Edits to a minibinder against a ferritin-like protein

The target is a ferritin-like domain-containing protein from Streptomycetaceae, possibly one domain of a longer chain.

Target sequence: MKGDPKVMAALQAQLRTELTTVDQFSQHAFRHEHQGRTVLAQAIEAAALRSTAAGKVLSFRLLDLEGNPDAQGRDKITIGENVREMLESDLRLEYTVRDQLNTAIDTATGVRDWGSQRIFLDIFTDRETHLLLLERQLAQLGT

Starting minibinder, 89 residues: SFEALRSLSPRDRRLLLRRMRSWRDALRSADPDDGVSVEFLYGAFKSAFKSYLRVVMPDLSDEALDEIAEAFLALVPDEDADEVEEALS

This is the structural model for those sequences.
């Protein structure tokens, strides 16, 4: 089954974003571990694993729609210099990705690609949960 | 609901079990005064569990995924955690 070109582009863009997220969160987890914040390092690594799982789902969807997943595309990552800046950088990423997913959901809905729309919505829900956790964690650090 | 875990490949069961033990131990050792909340840690680990389970067991409901994740992350009695570990073994 051949996918709609706009949905295929949205799937590729989201795959690029999830792979970029793995890179950024992994670099932050490594820095937390290097600084002896082992439990925080594991939590950020867990968030990276969530994006790894999302990338797998997106890649299989692209293959099912007769596309070729682009595993080489990446955006620039932003690495914080301390715990607060790393969390703030991750939160800014989550806001940007939330906007991208809103557009992707609209695109899939508009052409009635319900399989892709469900995938985007599941990722949206997972990332929004993480976004809210980051907001609350940063609020606690500021007090 | 825990019986569904027996459908996983041996490799997936071993990976899930290893992650479960590591994250559960991390949560139990976390110090609330370290400036990172237990809520943040728990949320990150639970989200990762559910995302992995959704990939390998796509037919499970969100409620079933929550039940499994909570059993592993020590929000339920140890007996439920043991039941999930046995299902994964």
């Amino acid at each position: 089954m051949k996918g709609d070109p706009k949905v295929m582009a949205a799937l590729q863009a989201q795959l690029r974003t999830e792979l970029t997220t793995v890179d950024q969160f992994s670099q932050h987890a490594f820095r937390h571990e290097h600084q002896g914040r082992t439990v925080l390092a594991q939590a950020i690594e867990a968030a990276a694993l969530r994006s790894t799982a999302a990338g797998k789902v997106l890649s299989f969807r692209l293959l099912d729609l007769e596309g070729n997943p682009d595993a080489q595309g990446r955006d620039k990552i932003t690495i914080g210099e301390n715990v607060r800046e790393m969390l703030e950088s991750d939160l800014r990423l989550e806001y940007t990705v939330r906007d991208q997913l809103n557009t992707a959901i609209d695109t899939a809905t508009g052409v009635r690609d319900w399989g892709s729309q469900r995938i985007f919505l599941d990722i949206f829900t997972d990332r929004e949960t993480h976004l809210l956790l980051l907001e609350r964690q940063l609020a606690q650090l500021g007090t | 609901s825990f019986e569904a875990l027996r459908s996983l490949s041996p490799r997936d069961r071993r990976l899930l079990l290893r992650r479960m033990r590591s994250w559960r131990d991390a949560l139990r050792s976390a110090d609330p005064d370290d400036g990172v909340s237990v809520e943040f840690l728990y949320g990150a680990f639970k989200s990762a569990f559910k995302s992995y389970l959704r990939v390998v067991m796509p037919d499970l409901s969100d409620e079933a995924l929550d039940e499994i994740a909570e059993a592993f992350l020590a929000l339920v009695p140890d007996e439920d955690a043991d039941e999930v570990e046995e299902a994964l073994s």

The site is a helical surface spanning roughly target residues 39–57 and 122–141. It mixes nonpolar residues, including L40, A43, A46 and L133, with polar ones, including R50, D126, R136 and Q137. The binder meets it mainly through helix 3 and the preceding loop. All structures and binding changes here are computed, not experimentally observed. Each candidate is made from, and compared with, the best design so far, called the parent. Edits always refer to binder residues.

Candidate 1. Binding after A48S is predicted to be much worse than that of the parent. Binder A48, in helix 3, rests against target A46, whereas the serine variant cannot be placed reliably on the target. A hydroxyl probably suits this close, nonpolar contact poorly.

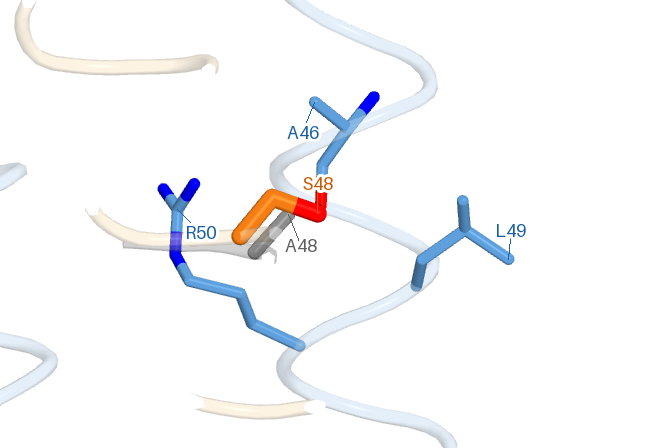
A48S beside target A46, L49 and R50, with the old side chain gray, the new one orange and target residues blue. Only one of the repeated predictions is pictured each time, with dashes for its possible hydrogen bonds; the text follows the consensus of the predictions, so the two can differ.

Candidate 2. The A26S/S37N/F45Q variant is predicted to perform far worse than the parent. In the parent, A26 of helix 2 grazes target V39 and Q42, loop residue S37 hydrogen-bonds to target Q137, and F45 of helix 3 covers target Q42, A43 and A46. No dependable complex emerges for the variant. Losing the aromatic cover is a plausible cause, but the edits are not separated.

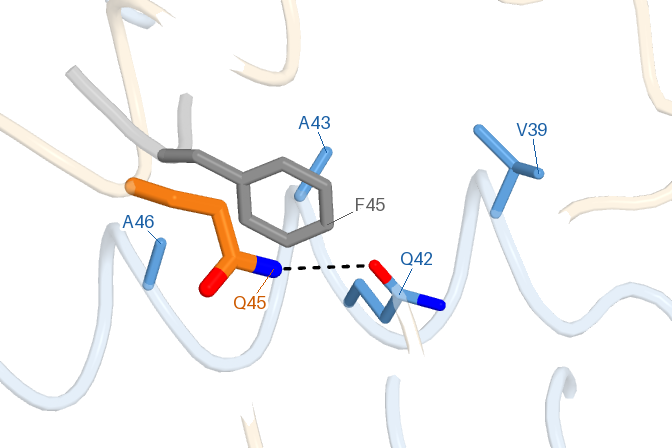
F45Q with target V39, Q42, A43 and A46.

Candidate 3. S37I leaves a much weaker predicted binder. Binder S37 hydrogen-bonds to target Q137 through both backbone and side chain, and with isoleucine the binding mode becomes uncertain. A branched hydrocarbon cannot replace the hydroxyl's bond and may also crowd the loop.

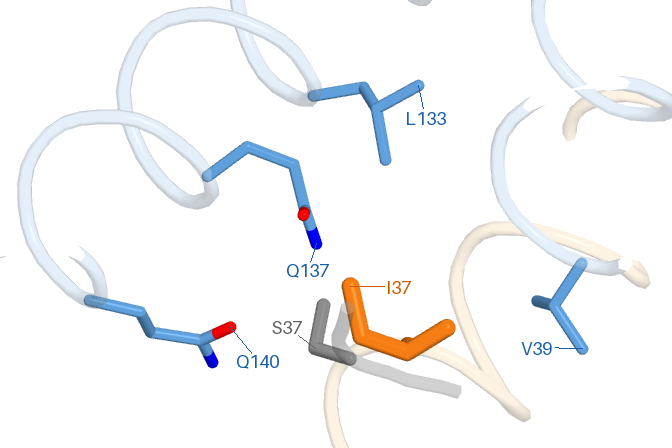
S37I with target V39, L133, Q137 and Q140.

Candidate 4. With G35A/S37Y/E70D, the modelled complex seems far more loosely bound. Binder G35 and S37 both hold target Q137 in the parent, while E70 in helix 4 makes no lasting contact. The variant has no well-defined placement. Enlarging both loop residues may disturb the backbone geometry that presents their hydrogen bonds.

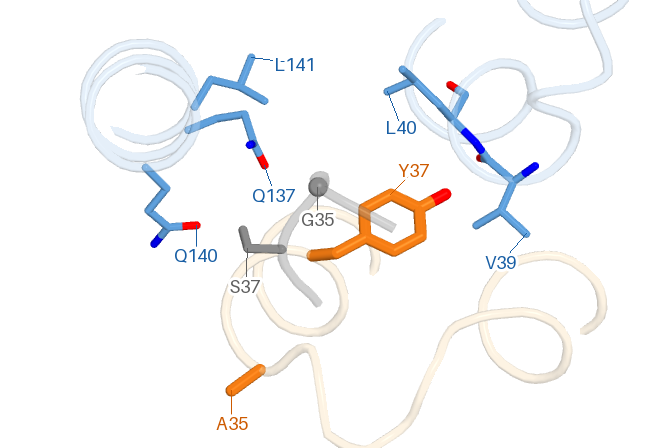
S37Y and G35A, overlaid on the parent's pose, with target V39, L40, Q137, Q140 and L141.

Candidate 5. The predicted effect of S47I is favorable for binding. Binder S47, in helix 3, only brushes target R50 and D126. Isoleucine sits firmly against both and also reaches target T129 and H130. It probably fills space that serine leaves open, using the carbon-rich portions of these polar side chains. This candidate becomes the parent.

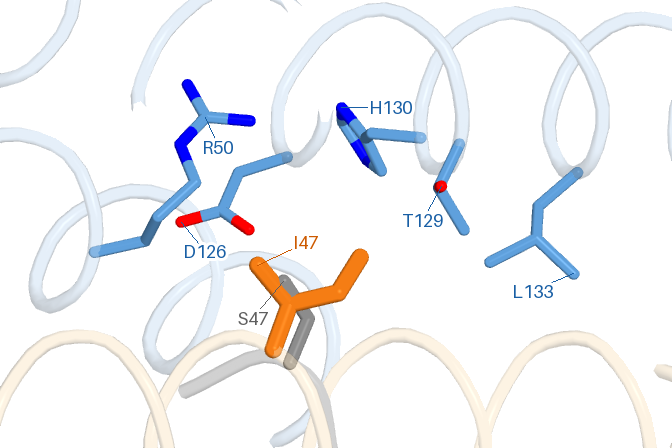
S47I with target R50, D126, T129, H130 and L133.

Candidate 6. Binding after S51L/P58M/L60V is expected to be far worse than that of the parent. Binder S51, in helix 3, lies against target R50 and hydrogen-bonds to target D126, while loop residues P58 and L60 only skim target R118. The variant's position is unresolved. Leucine cannot donate the bond to D126, although the loop edits may also contribute.

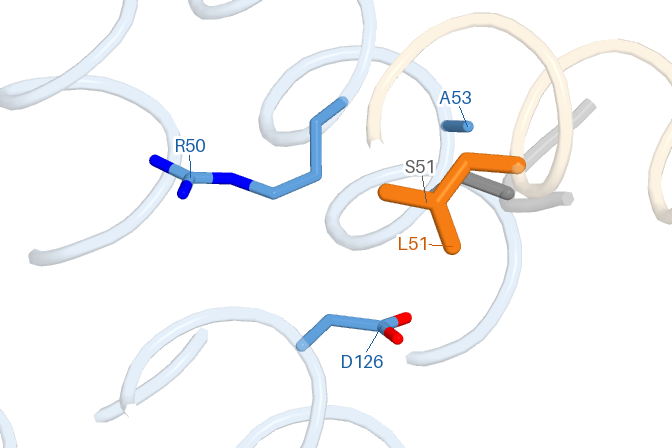
S51L with target R50, A53 and D126.

Candidate 7. Against the target, V36T/E39D/F45D is predicted to perform much worse than the parent. Binder V36 contacts target L40, and binder E39 leans on target L133 and R136, forming a salt bridge with the latter. No credible arrangement is found for the variant. The edits make a nonpolar contact more polar, shorten the acid's reach and put a charge where F45 meets target alanines, any of which could be costly.

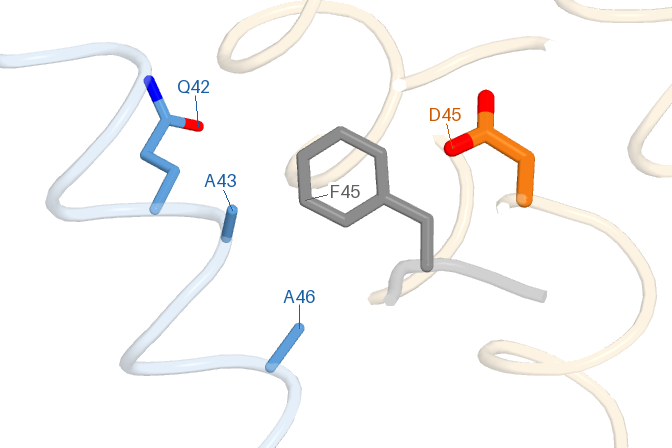
F45D, overlaid on the parent's pose, with target Q42, A43 and A46.

Candidate 8. S51T leaves the binder much weaker in the prediction. Threonine keeps both the contact with target R50 and the hydrogen bond to target D126, while elsewhere binder E39 loses contact with target L133. The added methyl may nudge the helix, but these contacts do not explain so large a drop.

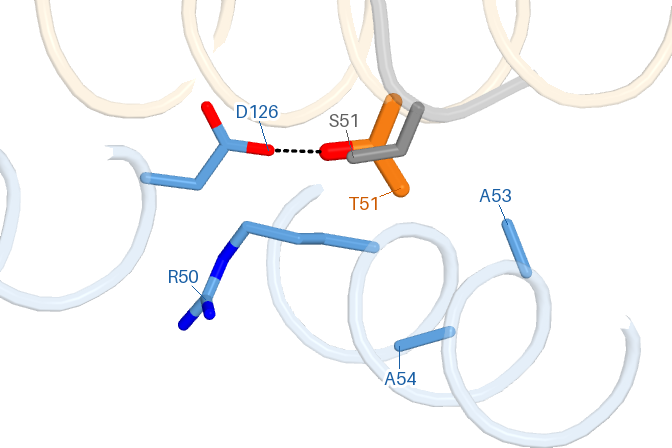
S51T with target R50, A53, A54 and D126.

Candidate 9. With E39Y/F40H/L60E, the computed complex seems much less tightly bound. Binder F40, in helix 3, nestles among target L40, A43, I44, L133, L134 and Q137, and the variant cannot be positioned with any certainty. Histidine brings polarity into this largely hydrophobic pocket, and tyrosine gives up the salt bridge to target R136. Both are likelier causes than the peripheral L60E, though none is isolated.

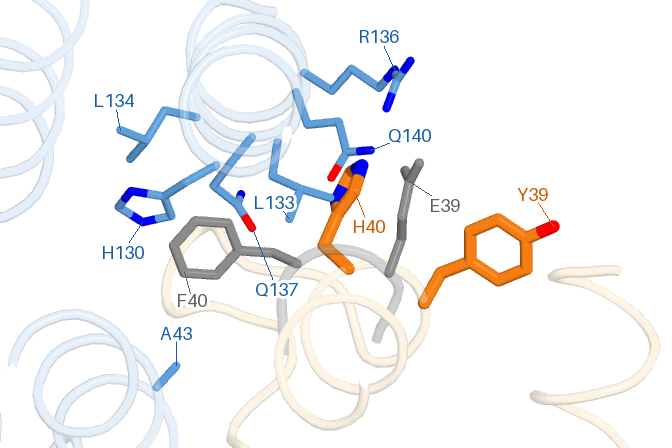
F40H and E39Y, overlaid on the parent's pose, with target A43, H130, L133, L134, R136, Q137 and Q140.

Candidate 10. F45H has an unfavorable predicted effect on binding. Phenylalanine lies across target Q42, A43 and A46, whereas histidine meets Q42 and A43 only lightly and loses A46. The smaller, more polar ring appears to cover this shallow patch less well.

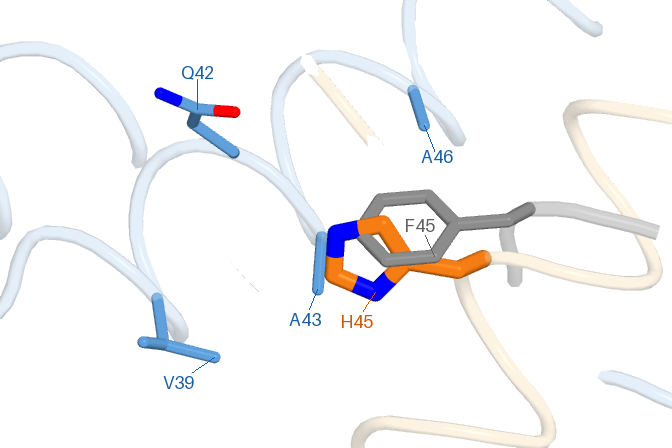
F45H with target V39, Q42, A43 and A46.

Candidate 11. Predicted binding after L41K falls far below that of the parent. Binder L41, in helix 3, makes a hydrophobic contact with target V39, and the lysine variant yields no trustworthy complex. Placing a charge against that valine is probably costly.

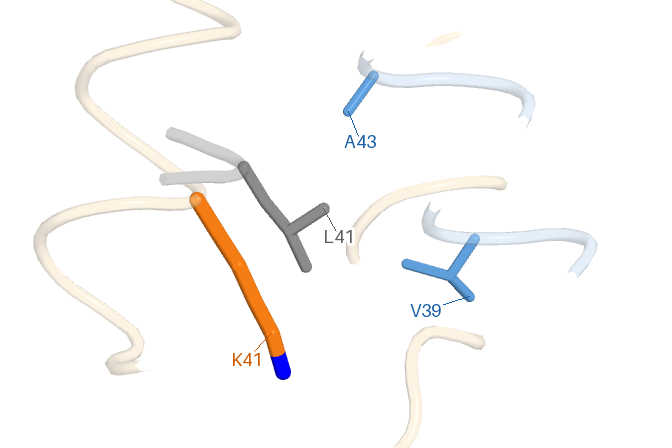
L41K, overlaid on the parent's pose, with target V39 and A43.

Candidate 12. The A26S/F40M/L60A variant is expected to perform far worse than the parent. The binder shifts: M40 keeps target L40 and Q137 but leaves A43, I44, L133 and L134 for L87, Q140 and L141. Binder S26 stays marginal, and A60 has no persistent contact. New contacts form elsewhere, but the hydrogen bonds from binder S22 to target Q42 and binder G35 to target Q137 disappear, as does the contact of binder W23 with target A46. Flexible methionine may locate the binder less firmly than a rigid ring, although it is not tested alone.

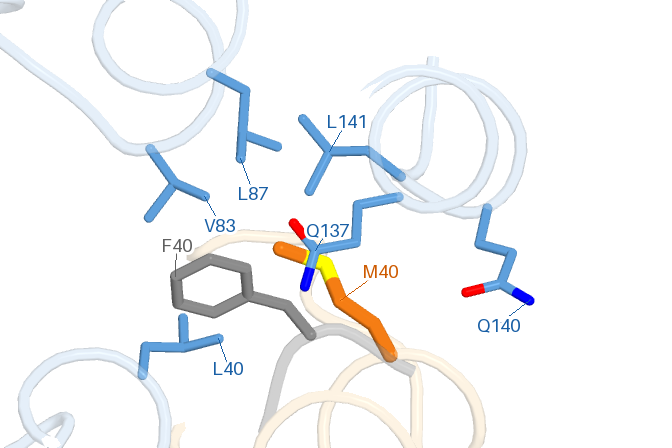
F40M, with the old binder overlaid on the new pose, beside target L40, V83, L87, Q137, Q140 and L141.

Candidate 13. S29R/A30I/L41V leaves a much stronger predicted binder. Loop residue 30, previously without a steady partner, now meets target V39 as isoleucine, and binder V41 keeps V39 while adding target A43. Binder R29, in helix 2, loses the serine's faint contact with V39. Elsewhere, binder F45 releases target A43 and binder R54 no longer rests on target D122. Better hydrophobic enclosure of V39 is a reasonable explanation, but no single edit can be credited. All three are carried forward in the new parent.

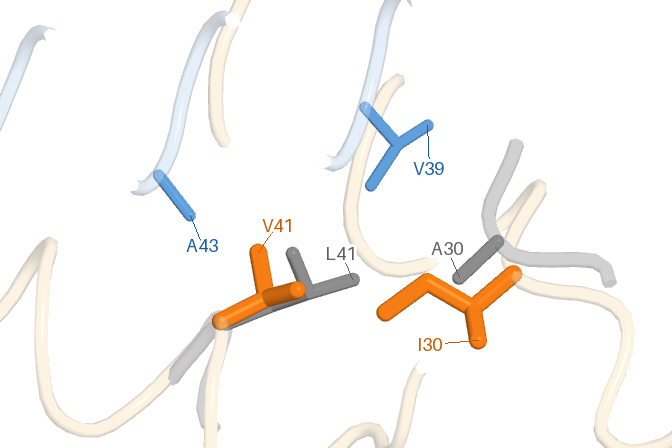
L41V and A30I with target V39 and A43.

Candidate 14. With R19S/F40L/A44R, the predicted complex seems far looser. In the parent, R19 of helix 2 grazes target L49, F40 fills its pocket, and A44 of helix 3 sits against target A43. The variant has no reliable binding mode. Leucine may underfill the pocket, and arginine is probably too large for the alanine-to-alanine contact.

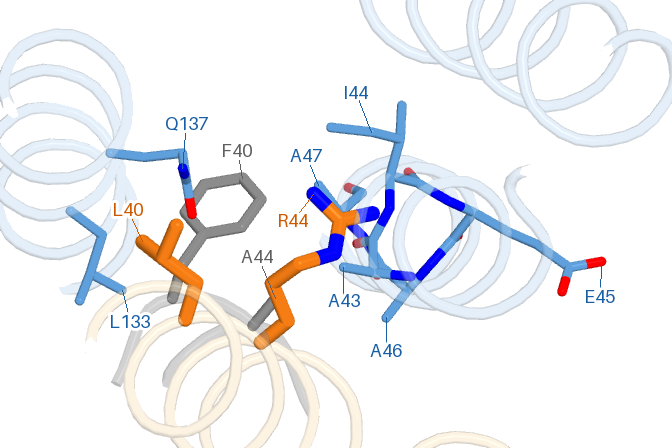
F40L and A44R, overlaid on the parent's pose, with target A43, I44, E45, A46, A47, L133 and Q137.

Candidate 15. The computed effect of S37D/F45H/F49V is unfavorable for binding. Binder D37 keeps the backbone bond to target Q137 and trades the side-chain bond for a salt bridge with target R136 and a hydrogen bond to target Q140. Binder H45 loses target A46, and binder position 49 has no steady target contact with either residue. Binder R54 gains a salt bridge with target D122, but binder S22, I30 and E39 lose target Q42, V39 and L133, respectively. Because F45H is unfavorable alone in candidate 10, aspartate is not necessarily responsible.

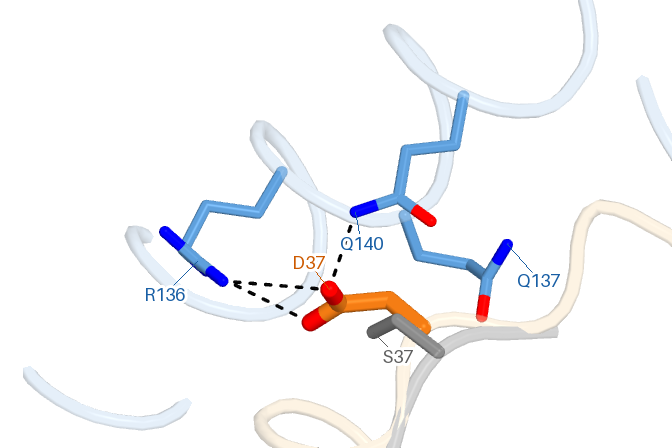
S37D with target R136, Q137 and Q140.

Candidate 16. Binding after S37R/V41G/D62N is predicted to be much worse than that of the parent, and the variant's placement is uncertain. Glycine removes the side chain that meets target V39 and A43 and may destabilize helix 3. Arginine is a bulky substitute for the serine that holds target Q137. Binder D62, in helix 4, has no regular target partner.

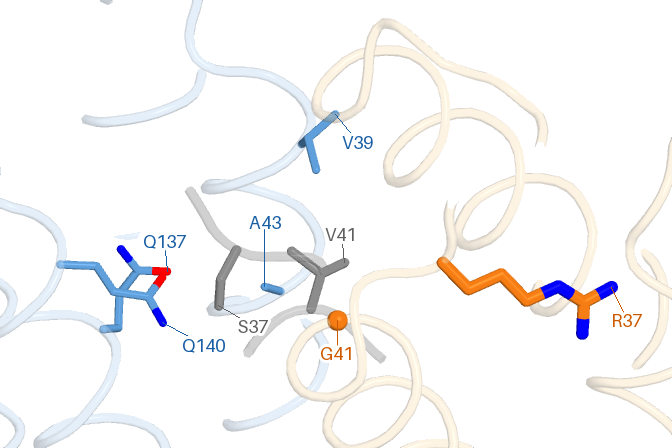
S37R and V41G, overlaid on the parent's pose, with target V39, A43, Q137 and Q140.

Candidate 17. The S22Q/E39T/A48W variant is predicted to perform far worse than the parent and gives no convincing complex. The edits alter the helix 2 serine that hydrogen-bonds to target Q42, remove the acid paired with target R136, and put a large ring against target A46. Crowding at binder position 48 is plausible, though its share is unknown.

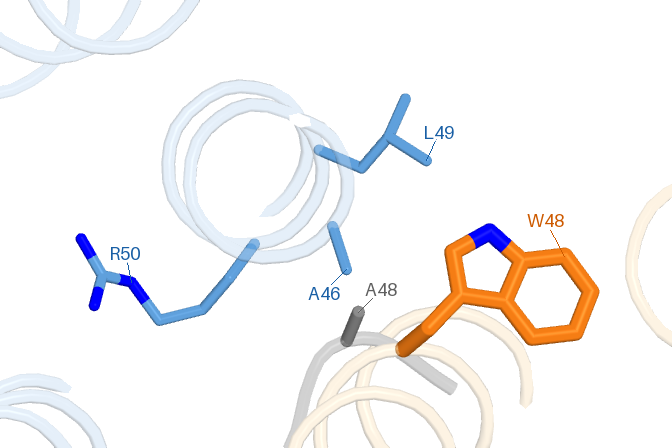
A48W, overlaid on the parent's pose, with target A46, L49 and R50.

The best design is candidate 13, which carries S29R/A30I/L41V/S47I. It is predicted to bind far better than the starting design, and its interface is modelled with confidence.

Final sequence: SFEALRSLSPRDRRLLLRRMRSWRDALRRIDPDDGVSVEFVYGAFKIAFKSYLRVVMPDLSDEALDEIAEAFLALVPDEDADEVEEALS

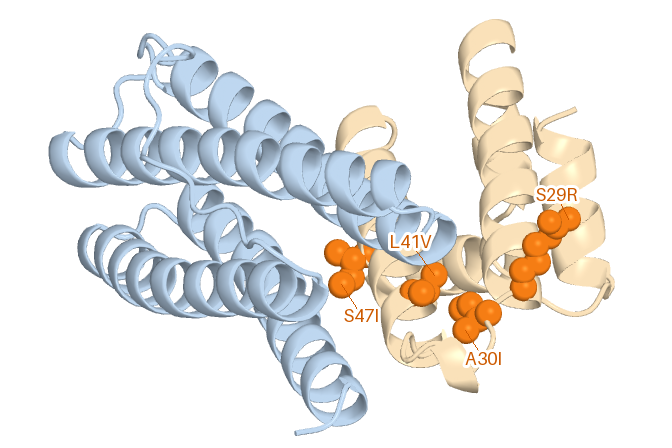
The final complex, with the target pale blue, the binder pale orange and side chains that differ from the start as orange spheres.

For this target, the predictions favor a close-fitting nonpolar core on the binder. F40 occupies the pocket lined by target L40, I44, L133 and L134, and F45 covers target Q42 and A46. Branched aliphatic residues at binder positions 30 and 41 surround target V39, I47 fills the space by target R50, D126, T129 and H130, and alanines at 44 and 48 face target A43 and A46. Around this core, the favored design keeps specific polar contacts: binder G35 and S37 with target Q137, E39 with target R136, S22 with target Q42, and S51 and R54 with target D126.

Single edits argue against lysine at binder position 41, histidine at 45, serine at 48, isoleucine at 37 and even threonine at 51. Combined edits suggest, less directly, avoiding replacement of F40 or E39 and added bulk at 44 or 48. Overall, the predictions favor nonpolar side chains that fill loosely contacted spots while leaving existing close fits and hydrogen bonds intact.